# Redesigning an antibody against a DUF1871 family protein

The target was a DUF1871 family protein from a Bacteroidales bacterium.

Target sequence: MEQKVTPNSLFDQVNALLSSWNPLEVPDYVADTEYKDYVYDILDILKSGKDMESYIYNDMFVRAMGLGPSESAEREISTLCRSIENVYKEYSKSYEKY

Starting antibody Fv, with its heavy (H:) and light (L:) chains each numbered sequentially: VH: QVQLQESGPGLVKPSETLSLTCTVSGGSVSSSGYSWGWIRQPPGKGLEWIGSIGHKGTTVYNPSLKSRVTISVDTSKNQFSLKMNSMTAADTAVYYCARLGWFSSSSGPYFSGSYFDYWGQGTLVTVSS VL: QSALTQPPSVSGAPGQRVAISCTGSSANIGAGVDVHWYQQLPRTAPKLLIYGNNYRPSGVPDRFSGSQSGTSASLVITGLQPEDEADYFCQSRERRRLQQVFGTGTKVTVL

The two are predicted to dock like this:
Amino acid sequence: MEQKVTPNSLFDQVNALLSSWNPLEVPDYVADTEYKDYVYDILDILKSGKDMESYIYNDMFVRAMGLGPSESAEREISTLCRSIENVYKEYSKSYEKY
Amino acid sequence: QVQLQESGPGLVKPSETLSLTCTVSGGSVSSSGYSWGWIRQPPGKGLEWIGSIGHKGTTVYNPSLKSRVTISVDTSKNQFSLKMNSMTAADTAVYYCARLGWFSSSSGPYFSGSYFDYWGQGTLVTVSS
Amino acid sequence: QSALTQPPSVSGAPGQRVAISCTGSSANIGAGVDVHWYQQLPRTAPKLLIYGNNYRPSGVPDRFSGSQSGTSASLVITGLQPEDEADYFCQSRERRRLQQVFGTGTKVTVL
């Protein structure tokens, strides 16, 4: 049986990835709103094809949040970037299908 | 009831490294939802946040001090520690450890803030030759 | 880092009302980040007095109250008592990072 499922917006899917990563280690009930301001920048980067890994590590993690340097965070951010790109690819497929 | 107690030397020579430890009792440094902070107060002056460490070990530092500060946790001893290198006379202060809790004002547009609900008694660190 | 601005001192007679302002910026209080208050009695550690703008921990008398509007917050002490003579500090954080910011401190003198 085929059921039309409306996926969460791209914004919501990317926000869920940032909230799950939770680099500030805020409580779970805070995490779903803490990172929303960064999602807008990430969406712009996805559209432009610019260096997302550099943005998330240098501009967000280090400069804005005041964290790092951290080799473990660099690895986490690399994995996060792949996850965000996958979400973007799957979201784009849904829209291109029609 | 959570209690915090600072320990370490009261006297540090200029250019040397300060090393302080905070021992936590009545709670765990690994408890989710809390962070652990260091604050200092020069004699007769205000409070300055030095940095904090989260329950998974993520550190956040005051940008003005970041280049010479390291905060760490030892879960087996239920302690967290401060190292501050290149000490000068301007670093003479009472040093406090404290637990950082979170408050969510989930009603309305406010963002969650964090506050220091339990403090150690403080330890005076004097930088002098 | 930028401190939150407080008046250096305020004074009042026993039973009077005093208010302590705490002024931040659009990056902290003005962004809607909560304000907390601490009382520091002479030669003691600070003690949490108000959290989340206006909540009192258990044991804090209801003559202490807090509010927040715009880029500022206020602590009000009504029915001023001699034991209220202390330093008072506000605290908030930067909206986009876990940078904690304290106020410059206010000495309350009971006349």
């Amino acid at each position: 049986m085929e059921q039309k499922v409306t996926p969460n917006s791209l914004f919501d899917q990317v926000n869920a990835l940032l909230s799950s990563w939770n680099p500030l280690e805020v409580p779970d009930y805070v995490a779903d709103t803490e990172y929303k301001d960064y999602v807008y920048d990430i969406l712009d980067i996805l559209k432009s094809g610019k260096d997302m890994e550099s943005y998330i590590y240098n501009d967000m993690f280090v400069r804005a949040m005041g964290l790092g340097p951290s080799e473990s965070a660099e690895r986490e951010i690399s994995t996060l970037c792949r996850s965000i790109e996958n979400v973007y690819k799957e979201y784009s497929k849904s829209y291109e299908k029609y | 009831q959570v209690q915090l107690q600072e320990s370490g030397p009261g006297l540090v020579k200029p250019s040397e490294t300060l090393s302080l430890t905070c021992t936590v009792s009545g709670g765990s440094v690994s408890s989710s939802g809390y962070s652990w902070g260091w604050i200092r107060q020069p004699p007769g002056k205000g409070l300055e946040w030095i940095g904090s460490i989260g329950h998974k070990g993520t550190t956040v530092y005051n940008p003005s001090l970041k280049s010479r500060v390291t905060i760490s946790v030892d879960t087996s001893k239920n302690q967290f520690s401060l190292k501050m290198n290149s000490m000068t006379a301007a670093d003479t202060a009472v040093y406090y450890c404290a637990r950082l809790g979170w408050f969510s004002s989930s009603s309305g547009p406010y963002f969650s803030g964090s506050y220091f609900d339990y403090w150690g008694q403080g330890t005076l660190v004097t930088v002098s030759s | 880092q930028s401190a939150l601005t407080q008046p250096p001192s305020v004074s009042g007679a026993p039973g009077q009302r005093v208010a302590i302002s705490c002024t931040g910026s659009s990056a902290n209080i003005g962004a809607g980040v909560d304000v907390h208050w601490y009382q520091q009695l002479p030669r003691t550690a600070p003690k949490l007095l108000i959290y989340g703008n206006n909540y009192r921990p258990s044991g804090v008398p209801d003559r202490f109250s807090g509010s927040q509007s715009g880029t500022s917050a206020s602590l009000v002490i009504t029915g001023l008592q001699p034991e209220d003579e202390a330093d008072y500090f506000c605290q908030s954080r930067e909206r986009r990072r876990l940078q904690q910011v304290f106020g410059t401190g206010t000495k309350v003198t009971v006349l």

Every structure and binding effect described here was predicted by computer, and none was measured.

## H:S106Y

Judged against the starting antibody, H:S106Y conferred no clear change in predicted binding. Neither the serine nor the tyrosine at this CDR-H3 position kept a lasting contact with the target, so the added ring apparently had nothing to work with. The starting antibody remained the parent, the design from which the next mutant was made.

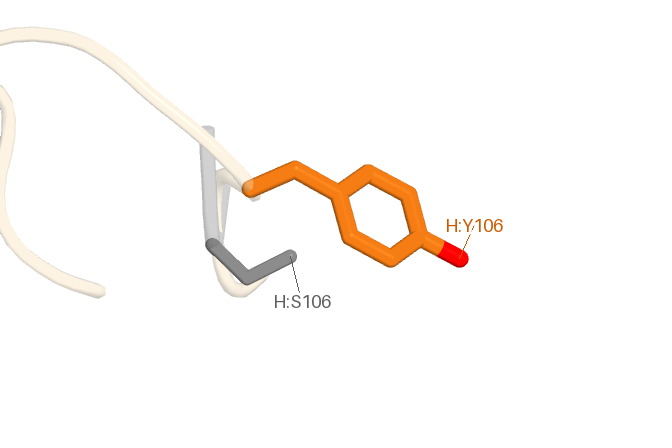
H:S106Y, with the old side chain in gray and the new one in orange; target residues, blue in these close-ups, are too distant to appear here. Dashes in these pictures mark polar contacts in a single prediction; the discussion ignores those that don't recur across predictions.

## H:H55L and H:Y61I

Here two CDR-H2 replacements, H:H55L and H:Y61I, kept modelled binding steady. H:H55 had only grazed target E25, whereas the leucine hydrogen-bonded to it through its backbone. H:Y61 had no stable partner on the target, and the isoleucine just brushed target G66. Neither hydrophobic side chain found much surface to cover, which may be why the pair made so little difference. Neither was kept.

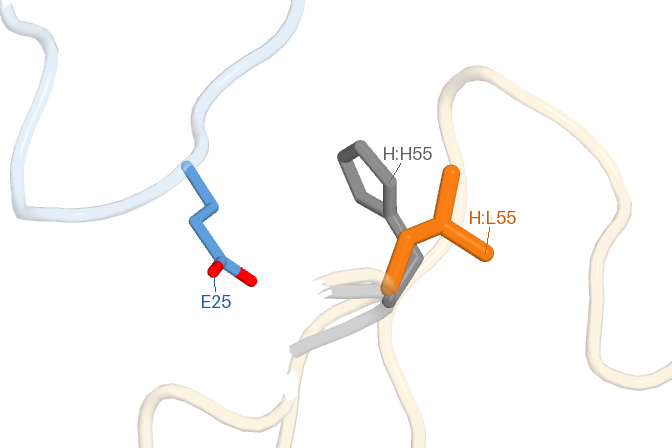
H:H55L beside target E25.

## L:L98Q

Per the model, L:L98Q probably did not alter affinity for the target. The CDR-L3 leucine had rested against target L24. Glutamine preserved that contact, reached target M65, hydrogen-bonded to target E34 and formed a backbone-to-backbone hydrogen bond with target A64. Elsewhere, the backbone of H:W102 gained a hydrogen bond to target Y29.

Polar groups must give up bonds to water when they enter an interface, and that cost may have cancelled the benefit of the new contacts. The parent kept its leucine.

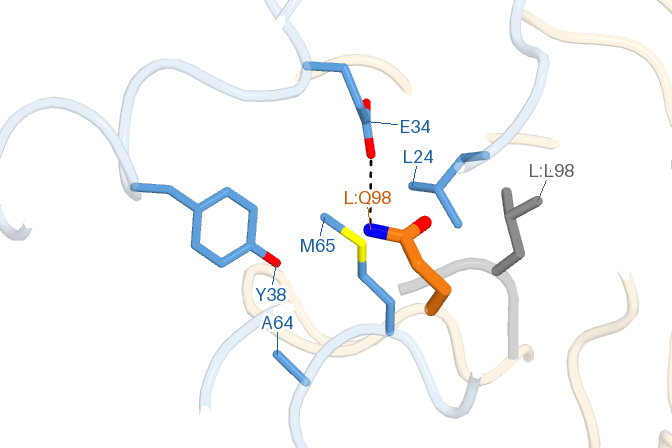
L:L98Q among target L24, E34, Y38, A64 and M65.

## H:S112F

With H:S112F, predicted binding improved over the parent. The serine at this CDR-H3 position had touched target V30, while phenylalanine lay against both V30 and its helical neighbor Y29. The surrounding loop adjusted too: H:F111 settled against target E34, and H:S104 lost its contact with target Y29.

An adjacent tyrosine and valine offer a largely nonpolar surface, and a phenyl ring probably covered it better than a small hydroxyl-bearing side chain could. This mutant became the parent.

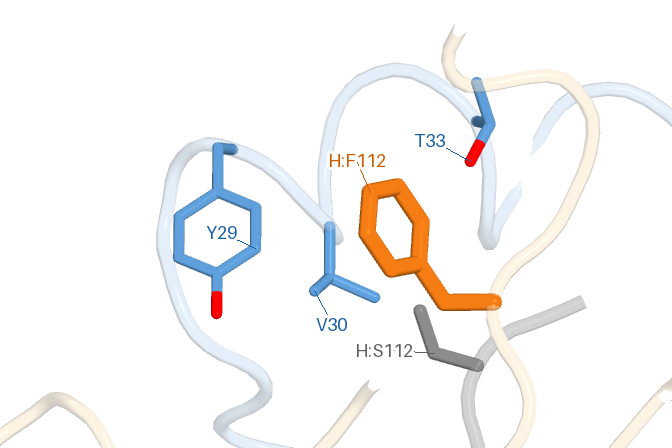
H:S112F with target Y29, V30 and T33.

## H:F111Y

All told, the H:F111Y mutant was predicted to bind the target more weakly than the parent. Phenylalanine at this CDR-H3 position had leaned on target E34, but tyrosine made no persistent contact with the target. The two differ only by a hydroxyl, which needs room and a hydrogen-bonding partner. In this parent it may have found no suitable place at the interface, drawing the ring away. The mutant was set aside.

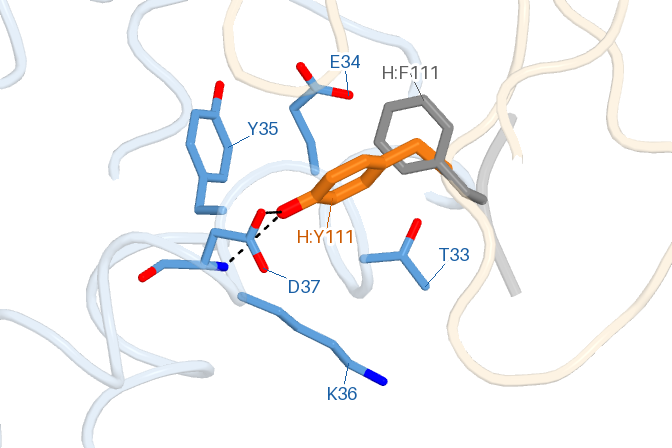
H:F111Y near target T33, E34, Y35, K36 and D37.

## H:F111Y and L:V33F

With H:F111Y and L:V33F both present, the antibody's hold on the target was expected to tighten. H:Y111 traded the phenylalanine's contact with target E34 for a glancing one with target D37. Position L:33, in CDR-L1, had no sustained contact with the target as either valine or phenylalanine.

Other changes appeared in CDR-L3. L:R96 and L:R97 both gained hydrogen bonds to the backbone of target R63, and the backbone of L:R97 paired with that of target A64. L:R96 gave up its backbone hydrogen bond to target Y38 and its salt bridge with target D41.

Since H:F111Y alone had hurt the same parent, L:V33F made the difference in this pairing, though it was never tested by itself. Its own contacts did not explain the gain; its bulk may have repositioned nearby loops. Both replacements were carried forward.

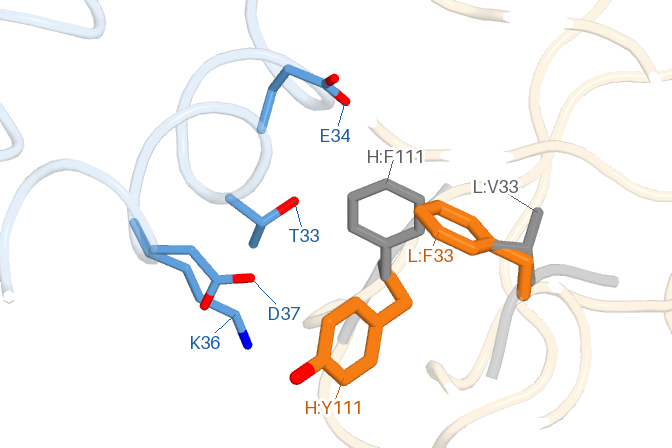
H:F111Y and L:V33F, shown with target T33, E34, K36 and D37.

## H:K56L

Compared with the parent, H:K56L conferred greatly diminished binding in the prediction. The CDR-H2 lysine had lain against target E25 and hydrogen-bonded to it through its backbone. The mutant could not be placed reliably on the target, so its contacts were unknown.

A flexible, positively charged side chain is a natural neighbor for glutamate, and losing that match was one plausible cause, although no salt bridge had been seen between them. The lysine stayed.

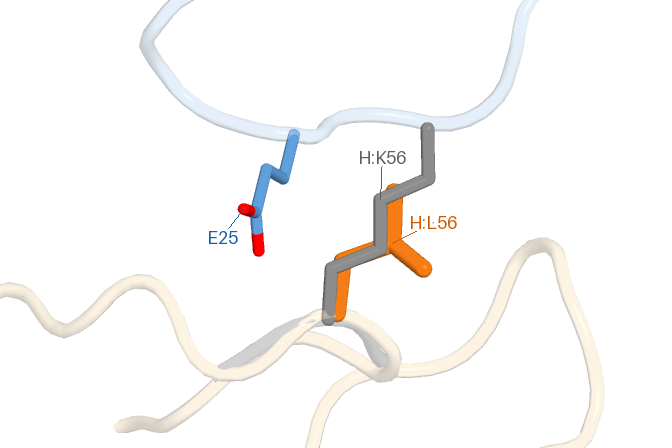
H:K56L near target E25, with the mutant laid onto the parent's pose.

## H:W102F

Here H:W102F lowered computed binding. The CDR-H3 tryptophan had covered target V26, P27 and V30, a hydrophobic patch where a loop runs into a helix. Phenylalanine retained those partners and added both packing and a backbone hydrogen bond with target Y29. Meanwhile, H:F112 moved off Y29 and gained contact with target T33.

The smaller ring may have filled the patch less completely, or the shift of H:F112 may have been costly. Touching more residues did not compensate, and the parent kept its tryptophan.

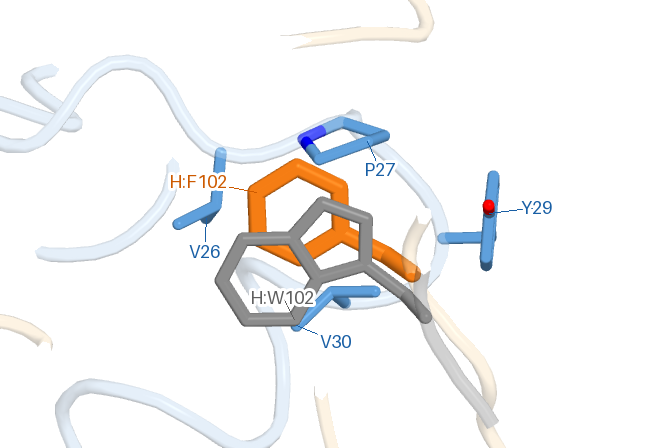
H:W102F with target V26, P27, Y29 and V30.

## H:Y110F

According to the model, H:Y110F probably left affinity about where it was. Either ring at this CDR-H3 position only skimmed target T33, suggesting that the hydroxyl contributed little. L:R96 lost its hydrogen bond to the backbone of target R63 without an evident penalty. The replacement was not adopted.

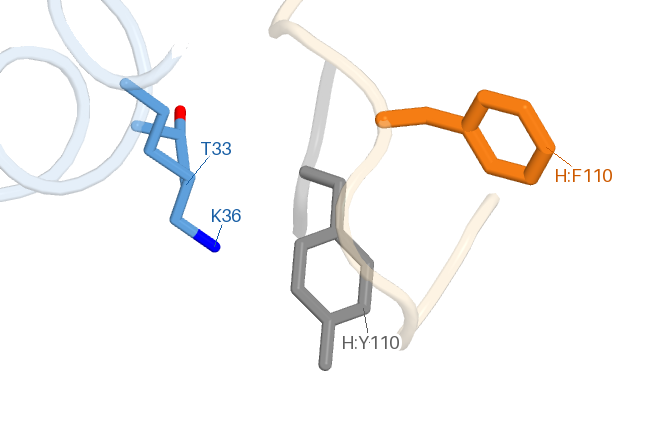
H:Y110F near target T33 and K36.

## H:G54A

With H:G54A, modelled binding improved over the parent. The CDR-H2 glycine had made only marginal contact with target E25, whereas alanine fitted against it. Even a charged residue such as glutamate has a nonpolar stem, and the added methyl may have filled a small gap beside it. Alanine also restricts the backbone more than glycine does, which could have steadied the loop. This mutant became the parent.

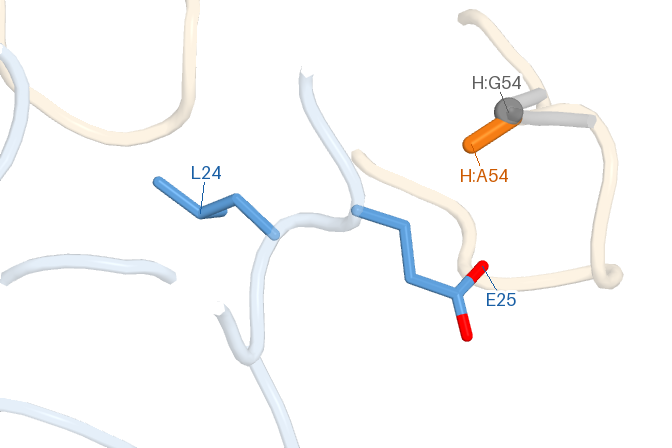
H:G54A beside target L24 and E25.

## H:S32F and H:F112L

Overall, the mutant carrying H:S32F and H:F112L was predicted to bind far more weakly than the parent. In CDR-H1, position H:32 exchanged a faint contact with target P27 for an equally faint one with target D28. In CDR-H3, H:L112 failed to keep the phenylalanine's contacts with target Y29 and V30. H:Y110 came to rest on target T33, but H:Y111 lost a hydrogen bond that it made to target D37 in the parent.

Taking the ring off Y29 and V30 was a likely contributor, although the two replacements came together and their effects could not be separated. Both were discarded.

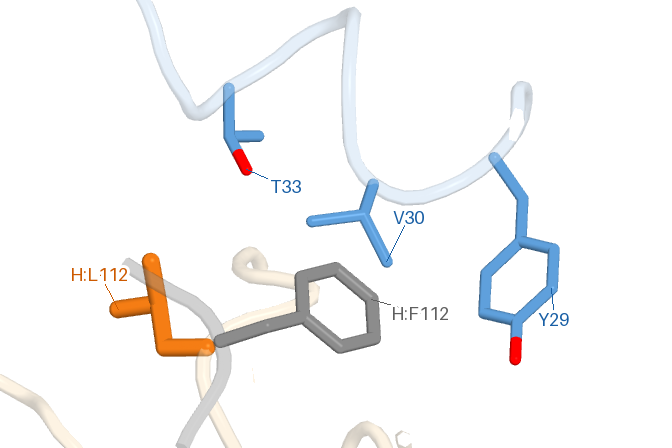
H:F112L with target Y29, V30 and T33.

## L:L98I

Once L:L98I was present, the antibody's hold on the target was expected to loosen sharply. In this parent, the CDR-L3 leucine sat against target L24 and V26. Isoleucine kept L24, lost V26 and formed a backbone-to-backbone hydrogen bond with target A64. Next door, L:R97 lost its own backbone bond with A64 and its contact with target M65. L:R96 let go of the backbone of target R63 and formed a salt bridge with target D41.

Glutamine had been tolerated here in an earlier parent, so hydrophobicity alone was a poor explanation. Unlike leucine and glutamine, isoleucine branches right next to the backbone, and that shape may have disturbed the loop. The leucine was retained.

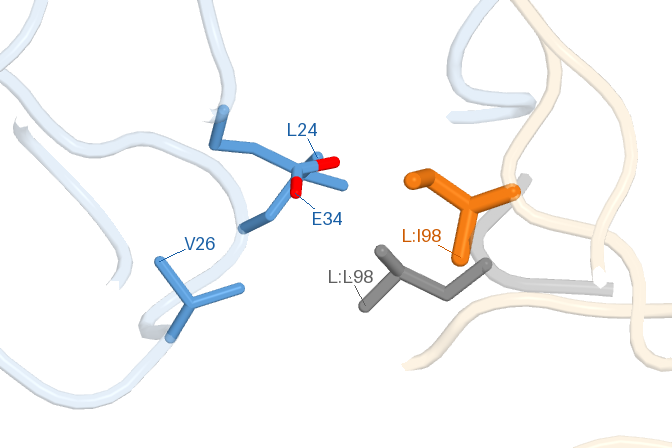
L:L98I among target L24, V26 and E34.

## H:F112S

Set against the parent, H:F112S, a return to the original CDR-H3 residue, conferred diminished predicted binding. Serine still touched target V30 but no longer reached Y29. H:S104 resumed its contact with target Y29 and L:R96 gained one with target A64, yet these did not make up the loss. The reversal supported the idea that the ring still mattered after the other replacements had accumulated, and H:F112 stayed.

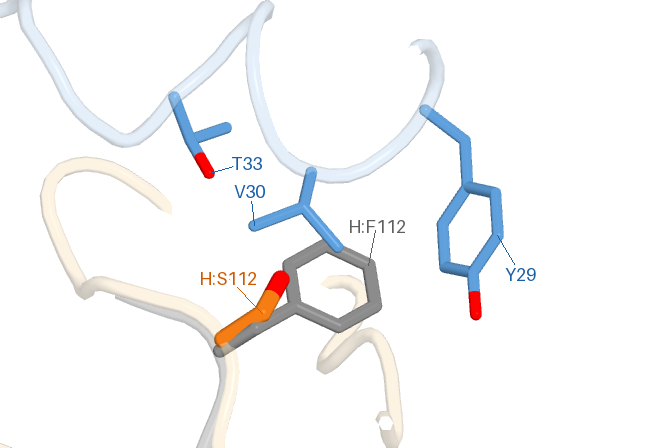
H:F112S with target Y29, V30 and T33.

## H:G33F

Here H:G33F kept computed binding steady. The CDR-H1 glycine had been just within reach of target P27, while phenylalanine lay against target Y29. H:F112 already engaged that tyrosine, so another ring may have added little, or its benefit may have been offset by the loss of glycine's flexibility. The parent was unchanged.

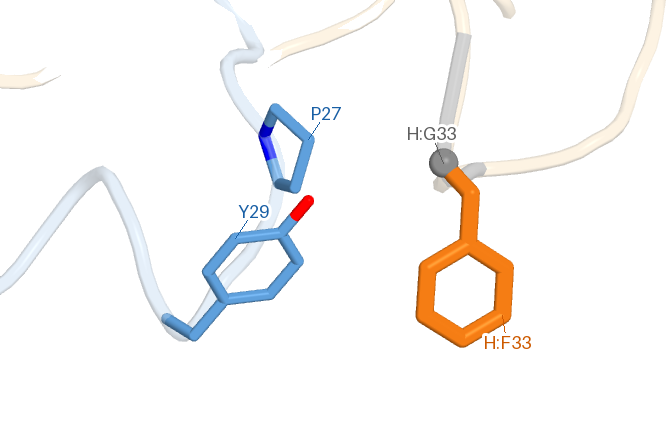
H:G33F near target P27 and Y29.

## H:G33N

Per the model, H:G33N probably did not alter affinity either. Asparagine made only light contact with target P27, as glycine had, and also brushed target Y29. With glycine, an aromatic ring and a polar amide all faring alike, this CDR-H1 position looked like a tolerant spot on the rim of the interface. The glycine was kept.

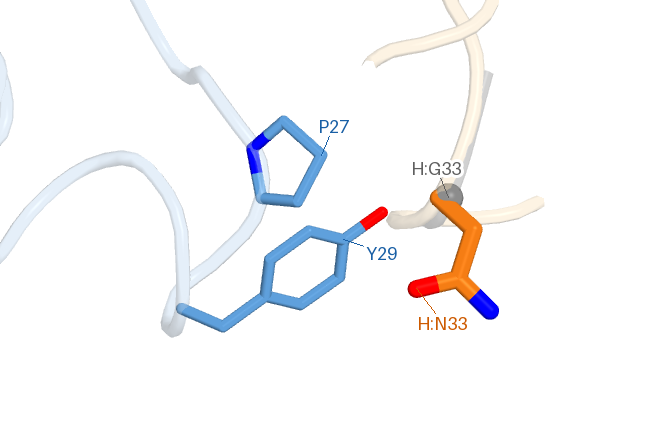
H:G33N near target P27 and Y29.

## The final design

The best design carried H:G54A, H:F111Y, H:S112F and L:V33F. It was predicted to bind far better than the starting antibody, and its interface was modelled with confidence.

Final sequence: VH: QVQLQESGPGLVKPSETLSLTCTVSGGSVSSSGYSWGWIRQPPGKGLEWIGSIAHKGTTVYNPSLKSRVTISVDTSKNQFSLKMNSMTAADTAVYYCARLGWFSSSSGPYYFGSYFDYWGQGTLVTVSS VL: QSALTQPPSVSGAPGQRVAISCTGSSANIGAGFDVHWYQQLPRTAPKLLIYGNNYRPSGVPDRFSGSQSGTSASLVITGLQPEDEADYFCQSRERRRLQQVFGTGTKVTVL

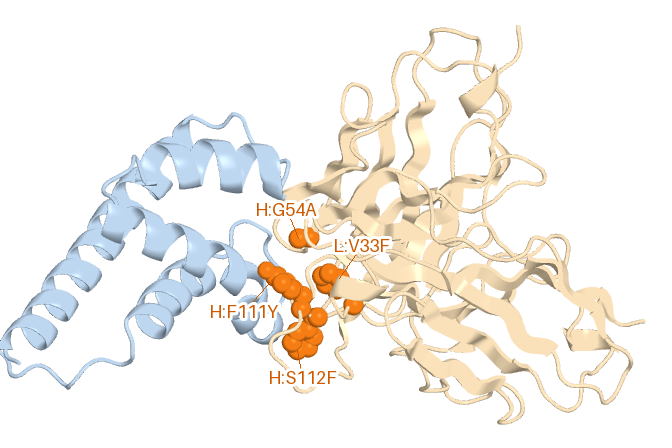
The whole final complex, with the target in pale blue, the antibody in pale orange and the side chains that differ from the start as orange spheres.

## What this target wants from a binder

The predictions favored large aromatic side chains over the target's hydrophobic patch, with H:W102 on target V26, P27 and V30, and H:F112 on target Y29 and V30.

Around target E25, they favored a close-fitting CDR-H2, with a small alanine at H:54 and a lysine at H:56. In the final model, H:G57 and H:T58 supplied hydrogen bonds to E25, H:T58 also contacted target L24 and L67, and framework residue H:K66 bonded to the backbone of target G66. Those three binder positions were never varied.

The target's acidic helix was met by positive and polar groups. L:R93 and L:R95 formed salt bridges with target E34 and D37, respectively, while H:Y111 rested on E34 and hydrogen-bonded to D37. That tyrosine was favored only in the company of L:F33, which made no direct contact. L:R96 and L:R97 held the target backbone around R63 and A64, though none of these arginines was tested by replacement. Beside them, leucine at L:98 suited target L24 and V26.

The predictions argued against shrinking H:W102 or H:F112, putting leucine at H:56, or putting isoleucine at L:98. They showed little to gain from the replacements tried at H:33, H:55, H:61, H:106 and H:110. Extra contacts alone were an unreliable guide, so a replacement was best judged by both its own fit and its effect on neighboring residues.